# Mutating a nanobody against an HMA domain-containing protein

The target was an HMA domain-containing protein from Mycoplasmatota.

Target sequence: MKIAYIKGICCKGCAKELEGIFNNIYGISNVKVSVDDCAVSYDGYVSKRVILEALEGTKYEIEKIVSK

Starting nanobody, numbered sequentially like the target: QVQLQESGGGLEQPGGSLRLSCATSGVTDLILIIGWYRQAPGKQRELVATFSSGGRRHYADFVEGRFTISRDNAKNTVYLQMNGLRPEDTAVYYCHAIVDDPPTGYFDHYWGQGTQVTVSS

Backbone model:
């Protein structure tokens, strides 16, 4: 399991948008967005570069990605 | 550490061309995304174009096919070819890099000092 800490998650609408973005990334599953933690958790072996590419042009900025 | 040095700005006429360069040095193999932002007086800094370490390019909608981002791996330099320049392209252009920091899990952001592009009206 990976956790991406993301600036810009401000409301339920942001959480839904991020869930959609992450679910469209090939190889990702079990996406959960936490507004309170400012984080997205997911499963899959996807490079940090691919995650950054998926967020280009959005207001969301990844601060760090950690593994559990 | 990553260092970014922009060059190639200047004054052009509408419809003219410029090529911006961003020379990179330091731990450049950790760069995940590199690209260009711009900021006109009184406006927010905005994304122009990016180049990923995997070779993917991204352009802002306002580019409308006029600009091309490219990379010369042998020179560790990223270019922005700007064609069809318009007065609204007048801004300071900044090179920006997102760099992996594996020991901490964080992403570091680096900015150049900027290069002025001016397109006469």
């Amino acid at each position: 399991m990976k956790i991406a800490y993301i600036k810009g998650i401000c409301c339920k609408g942001c959480a839904k948008e991020l869930e959609g973005i992450f679910n469209n990334i090939y190889g990702i599953s079990n996406v959960k967005v936490s507004v309170d933690d400012c984080a997205v958790s997911y499963d899959g072996y996807v490079s940090k570069r691919v995650i950054l590419e998926a967020l280009e042009g959005t207001k969301y900025e990844i601060e760090k990605i950690v593994s559990k | 550490q990553v260092q970014l040095q922009e060059s190639g700005g200047g004054l052009e006429q509408p419809g003219g061309s410029l090529r911006l360069s961003c020379a990179t040095s330091g731990v450049t193999d950790l760069i995940l995304i590199i690209g260009w932002y711009r900021q006109a007086p009184g406006k927010q800094r905005e994304l122009v174009a990016t180049f990923s370490s995997g070779g993917r390019r991204h352009y802002a909608d306002f580019v409308e096919g006029r600009f091309t981002i490219s990379r010369d791996n042998a020179k560790n330099t990223v270019y922005l070819q700007m064609n069809g320049l318009r007065p609204e392209d007048t801004a300071v252009y900044y090179c920006h890099a997102i760099v992996d920091d594996p020991p901490t899990g964080y992403f570091d952001h680096y900015w150049g000092q900027g290069t002025q592009v001016t397109v006469s009206s």

All structures and outcomes described here were predicted by computation, not measured in experiments.

## Candidate 1: F107L

F107, in the binder's CDR3, lay against target residues K48, L52, I62, K64 and I65, and its backbone hydrogen-bonded to that of E63. With leucine there, the modelled interaction got stronger, making this the best design so far. L107 kept the backbone bond but packed only against L52 and I62, suggesting that a smaller aliphatic side chain suited this hydrophobic patch.

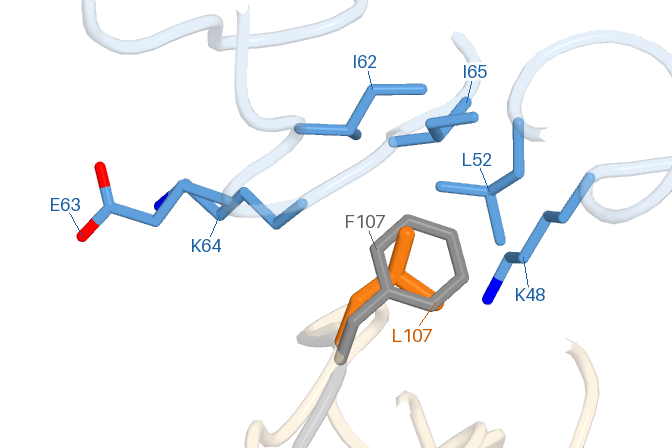
F107L, with the old side chain in gray, the new one in orange, and target residues including L52, I62 and E63 in blue. Each close-up shows one of several predicted models, with close polar atoms joined by dashes; some don't hold up in repeat predictions, and the text doesn't count them.

## Candidate 2: G105D

The binder's G105, in CDR3, made a backbone hydrogen bond with target I65. Changing it to aspartate was expected to hurt, so glycine stayed. D105 preserved the bond and rested against target I65 and V66, but binder D100 stopped packing against target K48, a loss that may have outweighed the gain.

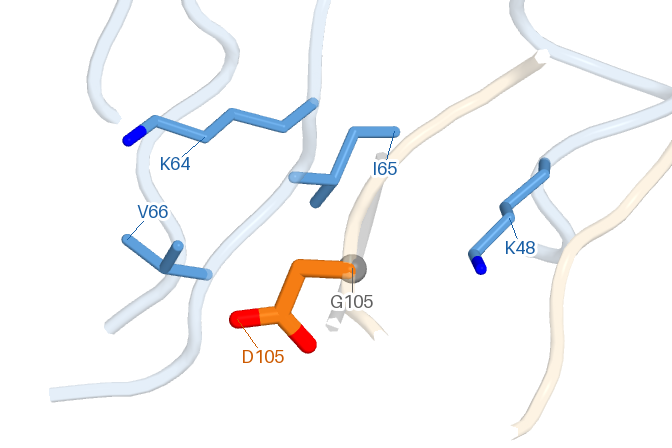
G105D beside target K48, K64, I65 and V66.

## Candidate 3: L32G+Y106R

Binder L32, in CDR1, touched target L52, while Y106, in CDR3, lay along target E63 and K64. The modelled interaction got far weaker when both were mutated, and neither mutation was kept. The nanobody could no longer be placed reliably. Losing the leucine's hydrophobic contact or putting arginine near K64 might have been responsible, but the effects could not be separated.

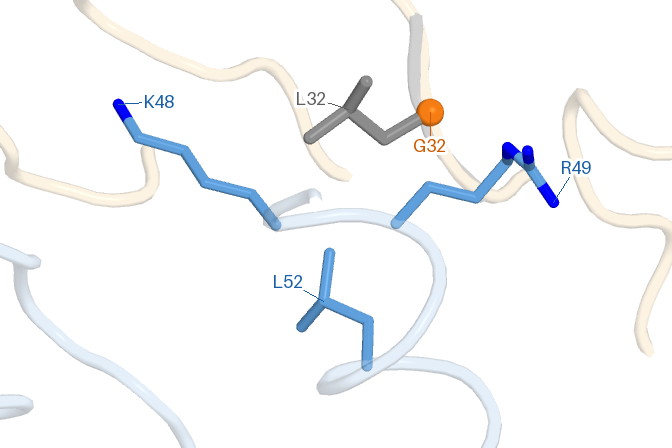
L32G, with the candidate superimposed on the earlier design's pose, near target K48, R49 and L52.

## Candidate 4: S52D

In the binder's CDR2, S52 sat against target R49 and E53 and hydrogen-bonded to the latter. Aspartate was expected to hurt greatly and was discarded. No dependable binding arrangement emerged, plausibly because a small hydrogen-bond donor had become a negative charge beside a glutamate.

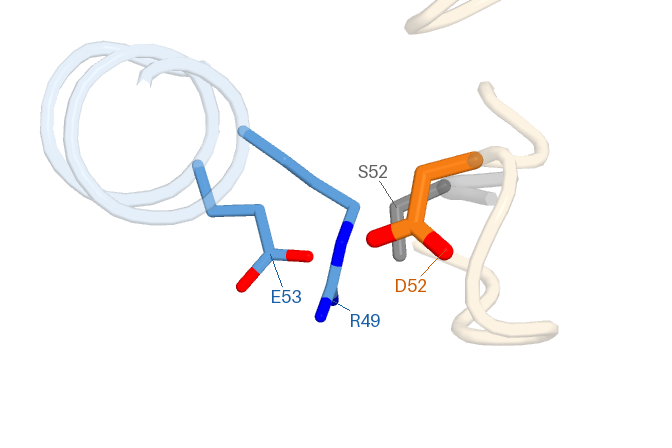
S52D next to target R49 and E53.

## Candidate 5: L32P

This mutation put proline in place of binder L32, which leaned on target L52. The modelled interaction became much weaker, so leucine remained. The complex was too uncertain to reveal new contacts. Proline may have distorted CDR1, although this candidate and the one carrying L32G both also removed a leucine-to-leucine contact.

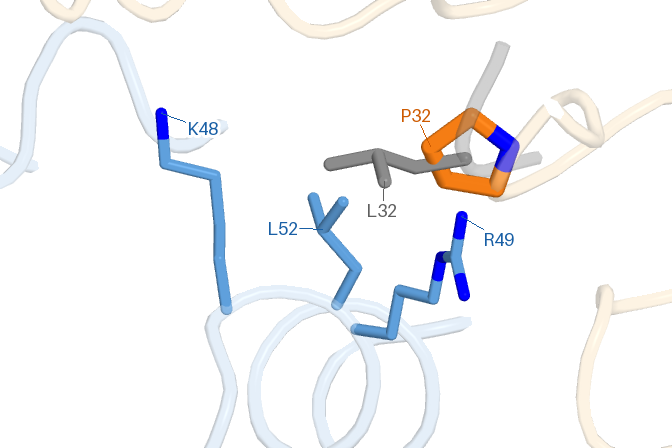
L32P with target K48, R49 and L52.

## Candidate 6: Y106D

Aspartate replaced binder Y106, which rested on target E63 and K64. The modelled interaction was essentially unchanged, and tyrosine was retained. D106 formed a salt bridge with K64, which apparently made up for the lost packing without adding more.

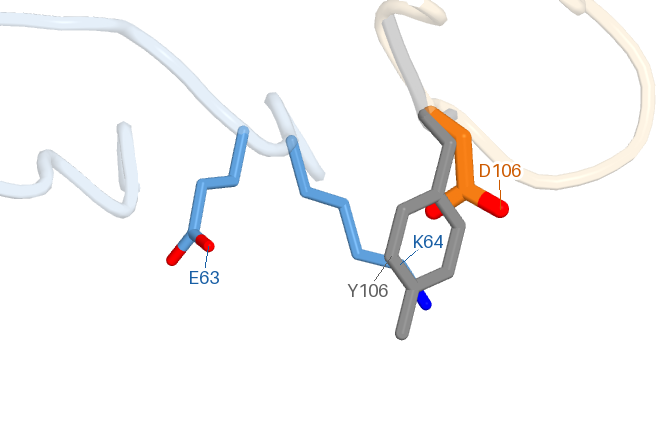
Y106D alongside target E63 and K64.

## Candidate 7: I33N

The binder's I33, in CDR1, packed against L52 on the target's helix. Asparagine here was expected to hurt and was not adopted. N33 only grazed target E56 and no longer met L52, so the polar amide was probably a poor substitute for hydrophobic cover.

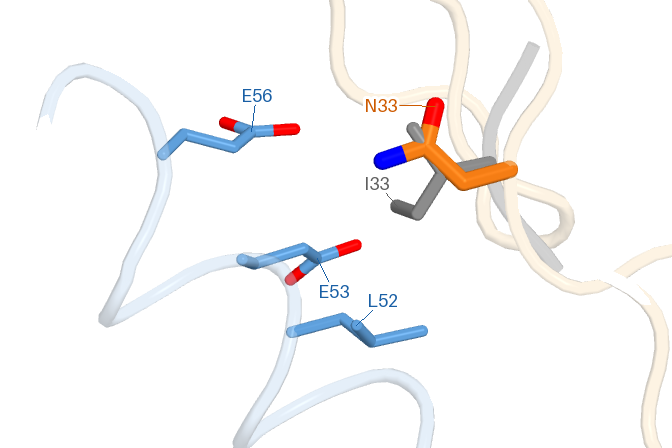
I33N near target L52, E53 and E56.

## Candidate 8: L107W

Binder L107 contacted target L52 and I62 and bonded through its backbone to E63. With tryptophan, the modelled interaction got far weaker, and the best design so far kept its leucine. No trustworthy placement was found. The large ring system was probably too bulky, in keeping with the earlier preference for leucine over phenylalanine.

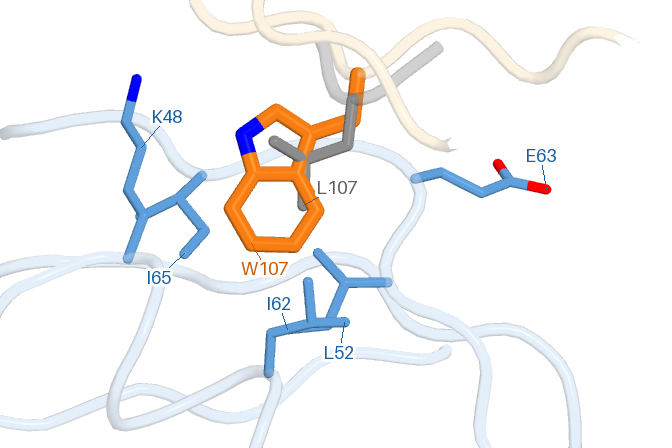
L107W among target K48, L52, I62, E63 and I65.

## Candidate 9: H109Y

In the best design so far, H109 of CDR3 lay against target E61. Tyrosine was expected to help, and it was carried forward along with L107. Y109 packed against target I62 and hydrogen-bonded to its backbone. The longer aromatic side chain seemed to secure this part of the target's strand better than histidine had.

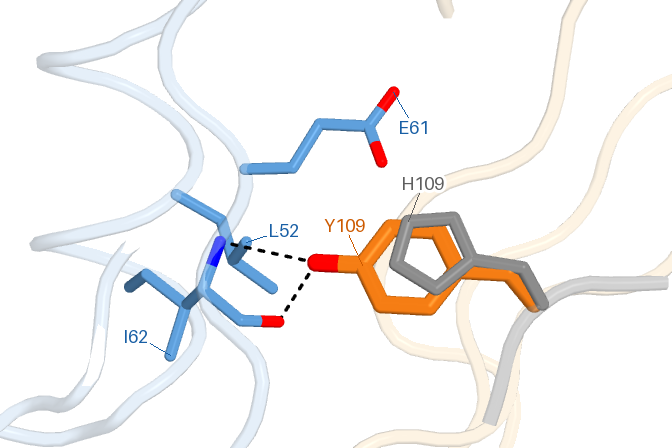
H109Y beside target L52, E61 and I62.

## Candidate 10: G54K

G54, in the binder's CDR2, made only glancing contact with target R49. Lysine was expected neither to help nor to hurt, so glycine stayed. K54 settled against R49, while binder R56 lost a hydrogen bond to the backbone of target E53. These changes may have cancelled out.

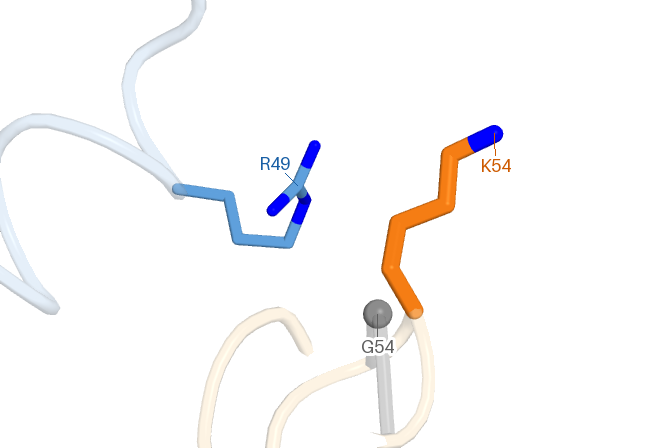
G54K next to target R49.

## Candidate 11: G105D+L107I

Binder G105 and L107 made backbone hydrogen bonds with target I65 and E63, respectively, and L107 also touched L52 and I62. With both mutated, the modelled interaction got stronger, and this candidate became the best design so far.

Both bonds survived. D105 added packing against target I65 and V66, and I107 reached K48 as well as L52 and I62. Elsewhere, binder I33 gained contact with target E53 and E56, and binder framework residue L47 met E56, although binder R56 lost its bond to the E53 backbone. The nanobody may have shifted into a closer fit. G105D had been unfavorable earlier, so either its effect depended on I107 or Y109, or the isoleucine outweighed its cost.

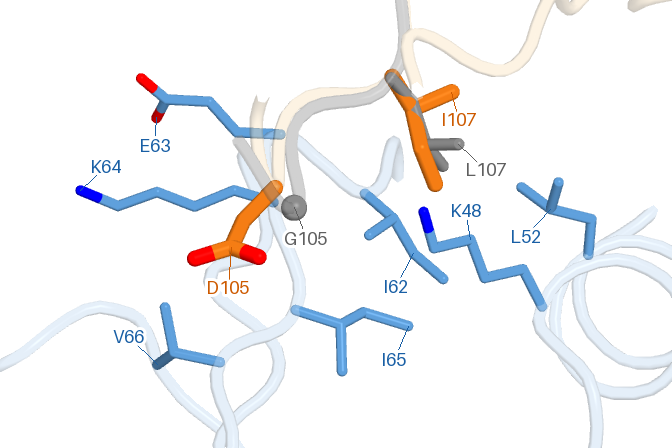
G105D+L107I with target K48, L52 and the stretch from I62 to V66.

## Candidate 12: I33V+D105G

Binder I33 now touched target L52, E53 and E56, while D105 lay against target I65 and V66. Shrinking both residues was expected to hurt, and the pair was rejected. V33 reached only L52, G105 retained just its backbone bond, and binder I107 lost contact with target L52. Looser packing was the likely cause, though neither mutation could be singled out.

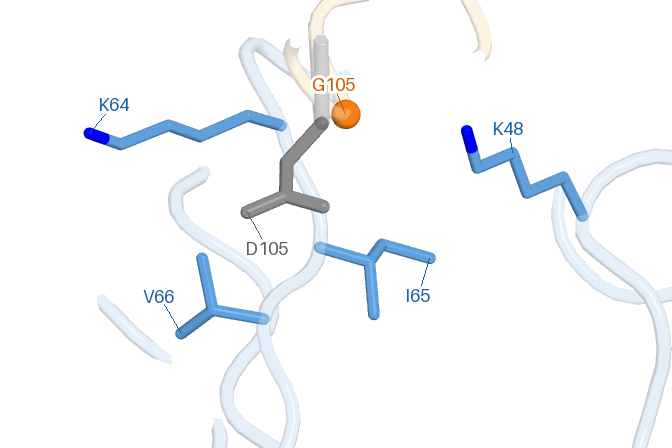
D105G near target K48, K64, I65 and V66.

## Candidate 13: Y109R

The binder's Y109 rested on target E61 and I62 and hydrogen-bonded to the I62 backbone. Arginine made the modelled interaction weaker, so tyrosine remained. R109 kept the bond and the E61 contact but no longer packed against I62. A new hydrogen bond between binder Y106 and target K64 apparently did not compensate for losing the ring.

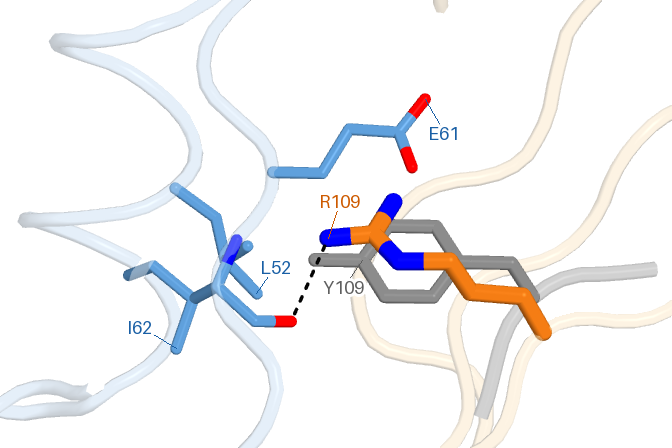
Y109R alongside target L52, E61 and I62.

## Candidate 14: Y109K

Lysine replaced the same binder tyrosine, with its contacts to target E61 and I62. This mutation was expected to hurt severely and was dropped. K109 formed a salt bridge with E61 and kept the bond to the I62 backbone, but the packing on I62 vanished. Binder I33 also lost target E53 and E56, and binder L47 lost E56. Charge pairing seemed to be worth less here than aromatic packing.

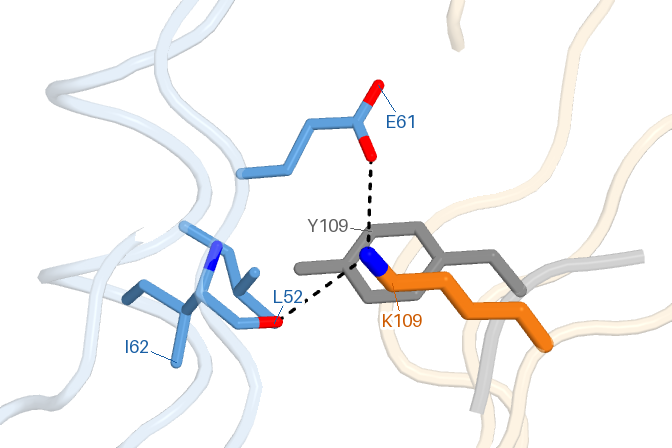
Y109K with target L52, E61 and I62.

## Candidate 15: D105G+Y109R

Before these mutations, binder D105 contacted target I65 and V66, and Y109 contacted target E61 and I62. The modelled interaction got weaker, leaving the best design so far unchanged. Both positions kept their hydrogen bonds, but their packing on I62, I65 and V66 disappeared. Binder L47 also parted from target E56 and G57, and binder Y106 from target E63. Y109R alone had fared similarly, so the part played by D105G remained unclear.

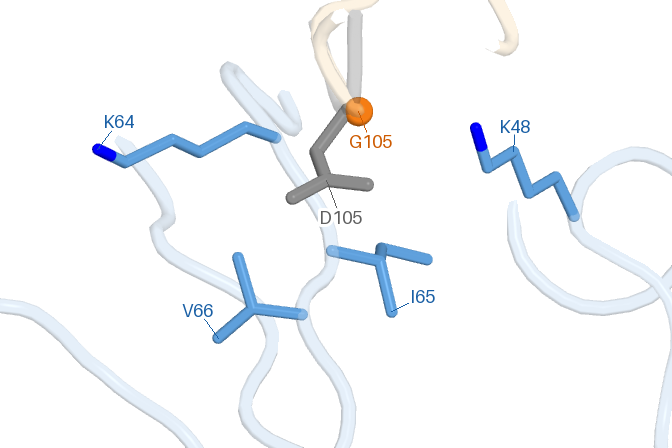
D105G beside target K48, K64, I65 and V66.

## Candidate 16: S53T+I107R

S53, in the binder's CDR2, merely brushed target R49, whereas binder I107 nestled against target K48, L52 and I62 and bonded to the E63 backbone. Together the mutations were expected to hurt greatly, and they were not kept. The predicted complex was too uncertain to interpret. A long, charged arginine in a hydrophobic patch beside K48 seemed the likelier cause, but S53T was never tried alone.

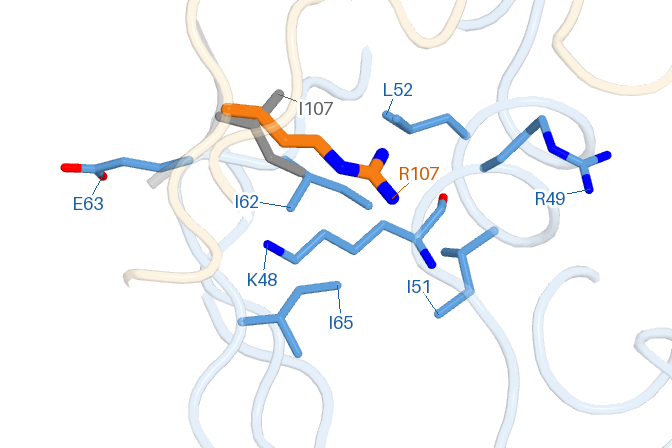
I107R, with the candidate overlaid on the earlier design's pose, among target residues including K48, L52 and I62.

## The final design: G105D+F107I+H109Y

Candidate 11 was the best overall. Its modelled interaction was far stronger than that of the starting nanobody, and its interface was predicted with confidence.

Final sequence: QVQLQESGGGLEQPGGSLRLSCATSGVTDLILIIGWYRQAPGKQRELVATFSSGGRRHYADFVEGRFTISRDNAKNTVYLQMNGLRPEDTAVYYCHAIVDDPPTDYIDYYWGQGTQVTVSS

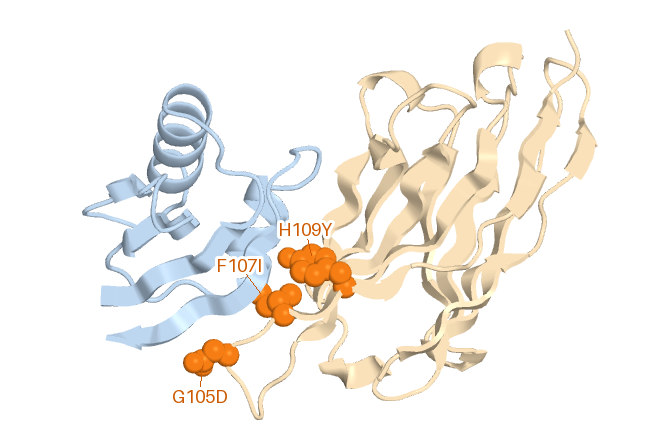
The whole final complex, with the target in pale blue, the binder in pale orange, and the side chains of G105D+F107I+H109Y as orange spheres.

## What this target wants from a binder

The predictions favored a binder that paired with the target's strand from E61 to V66 while covering L52 on its helix. Binder positions 105 and 107 supplied backbone hydrogen bonds to that strand. Position 107 did best with a medium-sized aliphatic side chain, leucine or isoleucine, against target L52 and I62. Position 109 favored tyrosine, which combined packing with a hydrogen bond. Aspartate at 105 belonged to the best combination but showed no benefit alone, and position 106 accepted either tyrosine or aspartate.

Along the helix, the predictions favored keeping the binder's hydrophobic L32 and I33 against target L52, and its small, polar S52 beside target E53. Binder T50, R56 and H58 around target E56, I98 on target L52, and D100 paired with target K48 also formed part of the final interface, though they were never varied.

The binder substitutions to avoid, by these predictions, were tryptophan and probably arginine at 107, a positive charge at 109, aspartate at 52, asparagine at 33, and proline or possibly glycine at 32. New salt bridges brought no predicted gain, and the favored designs kept both their backbone pairing and close hydrophobic packing.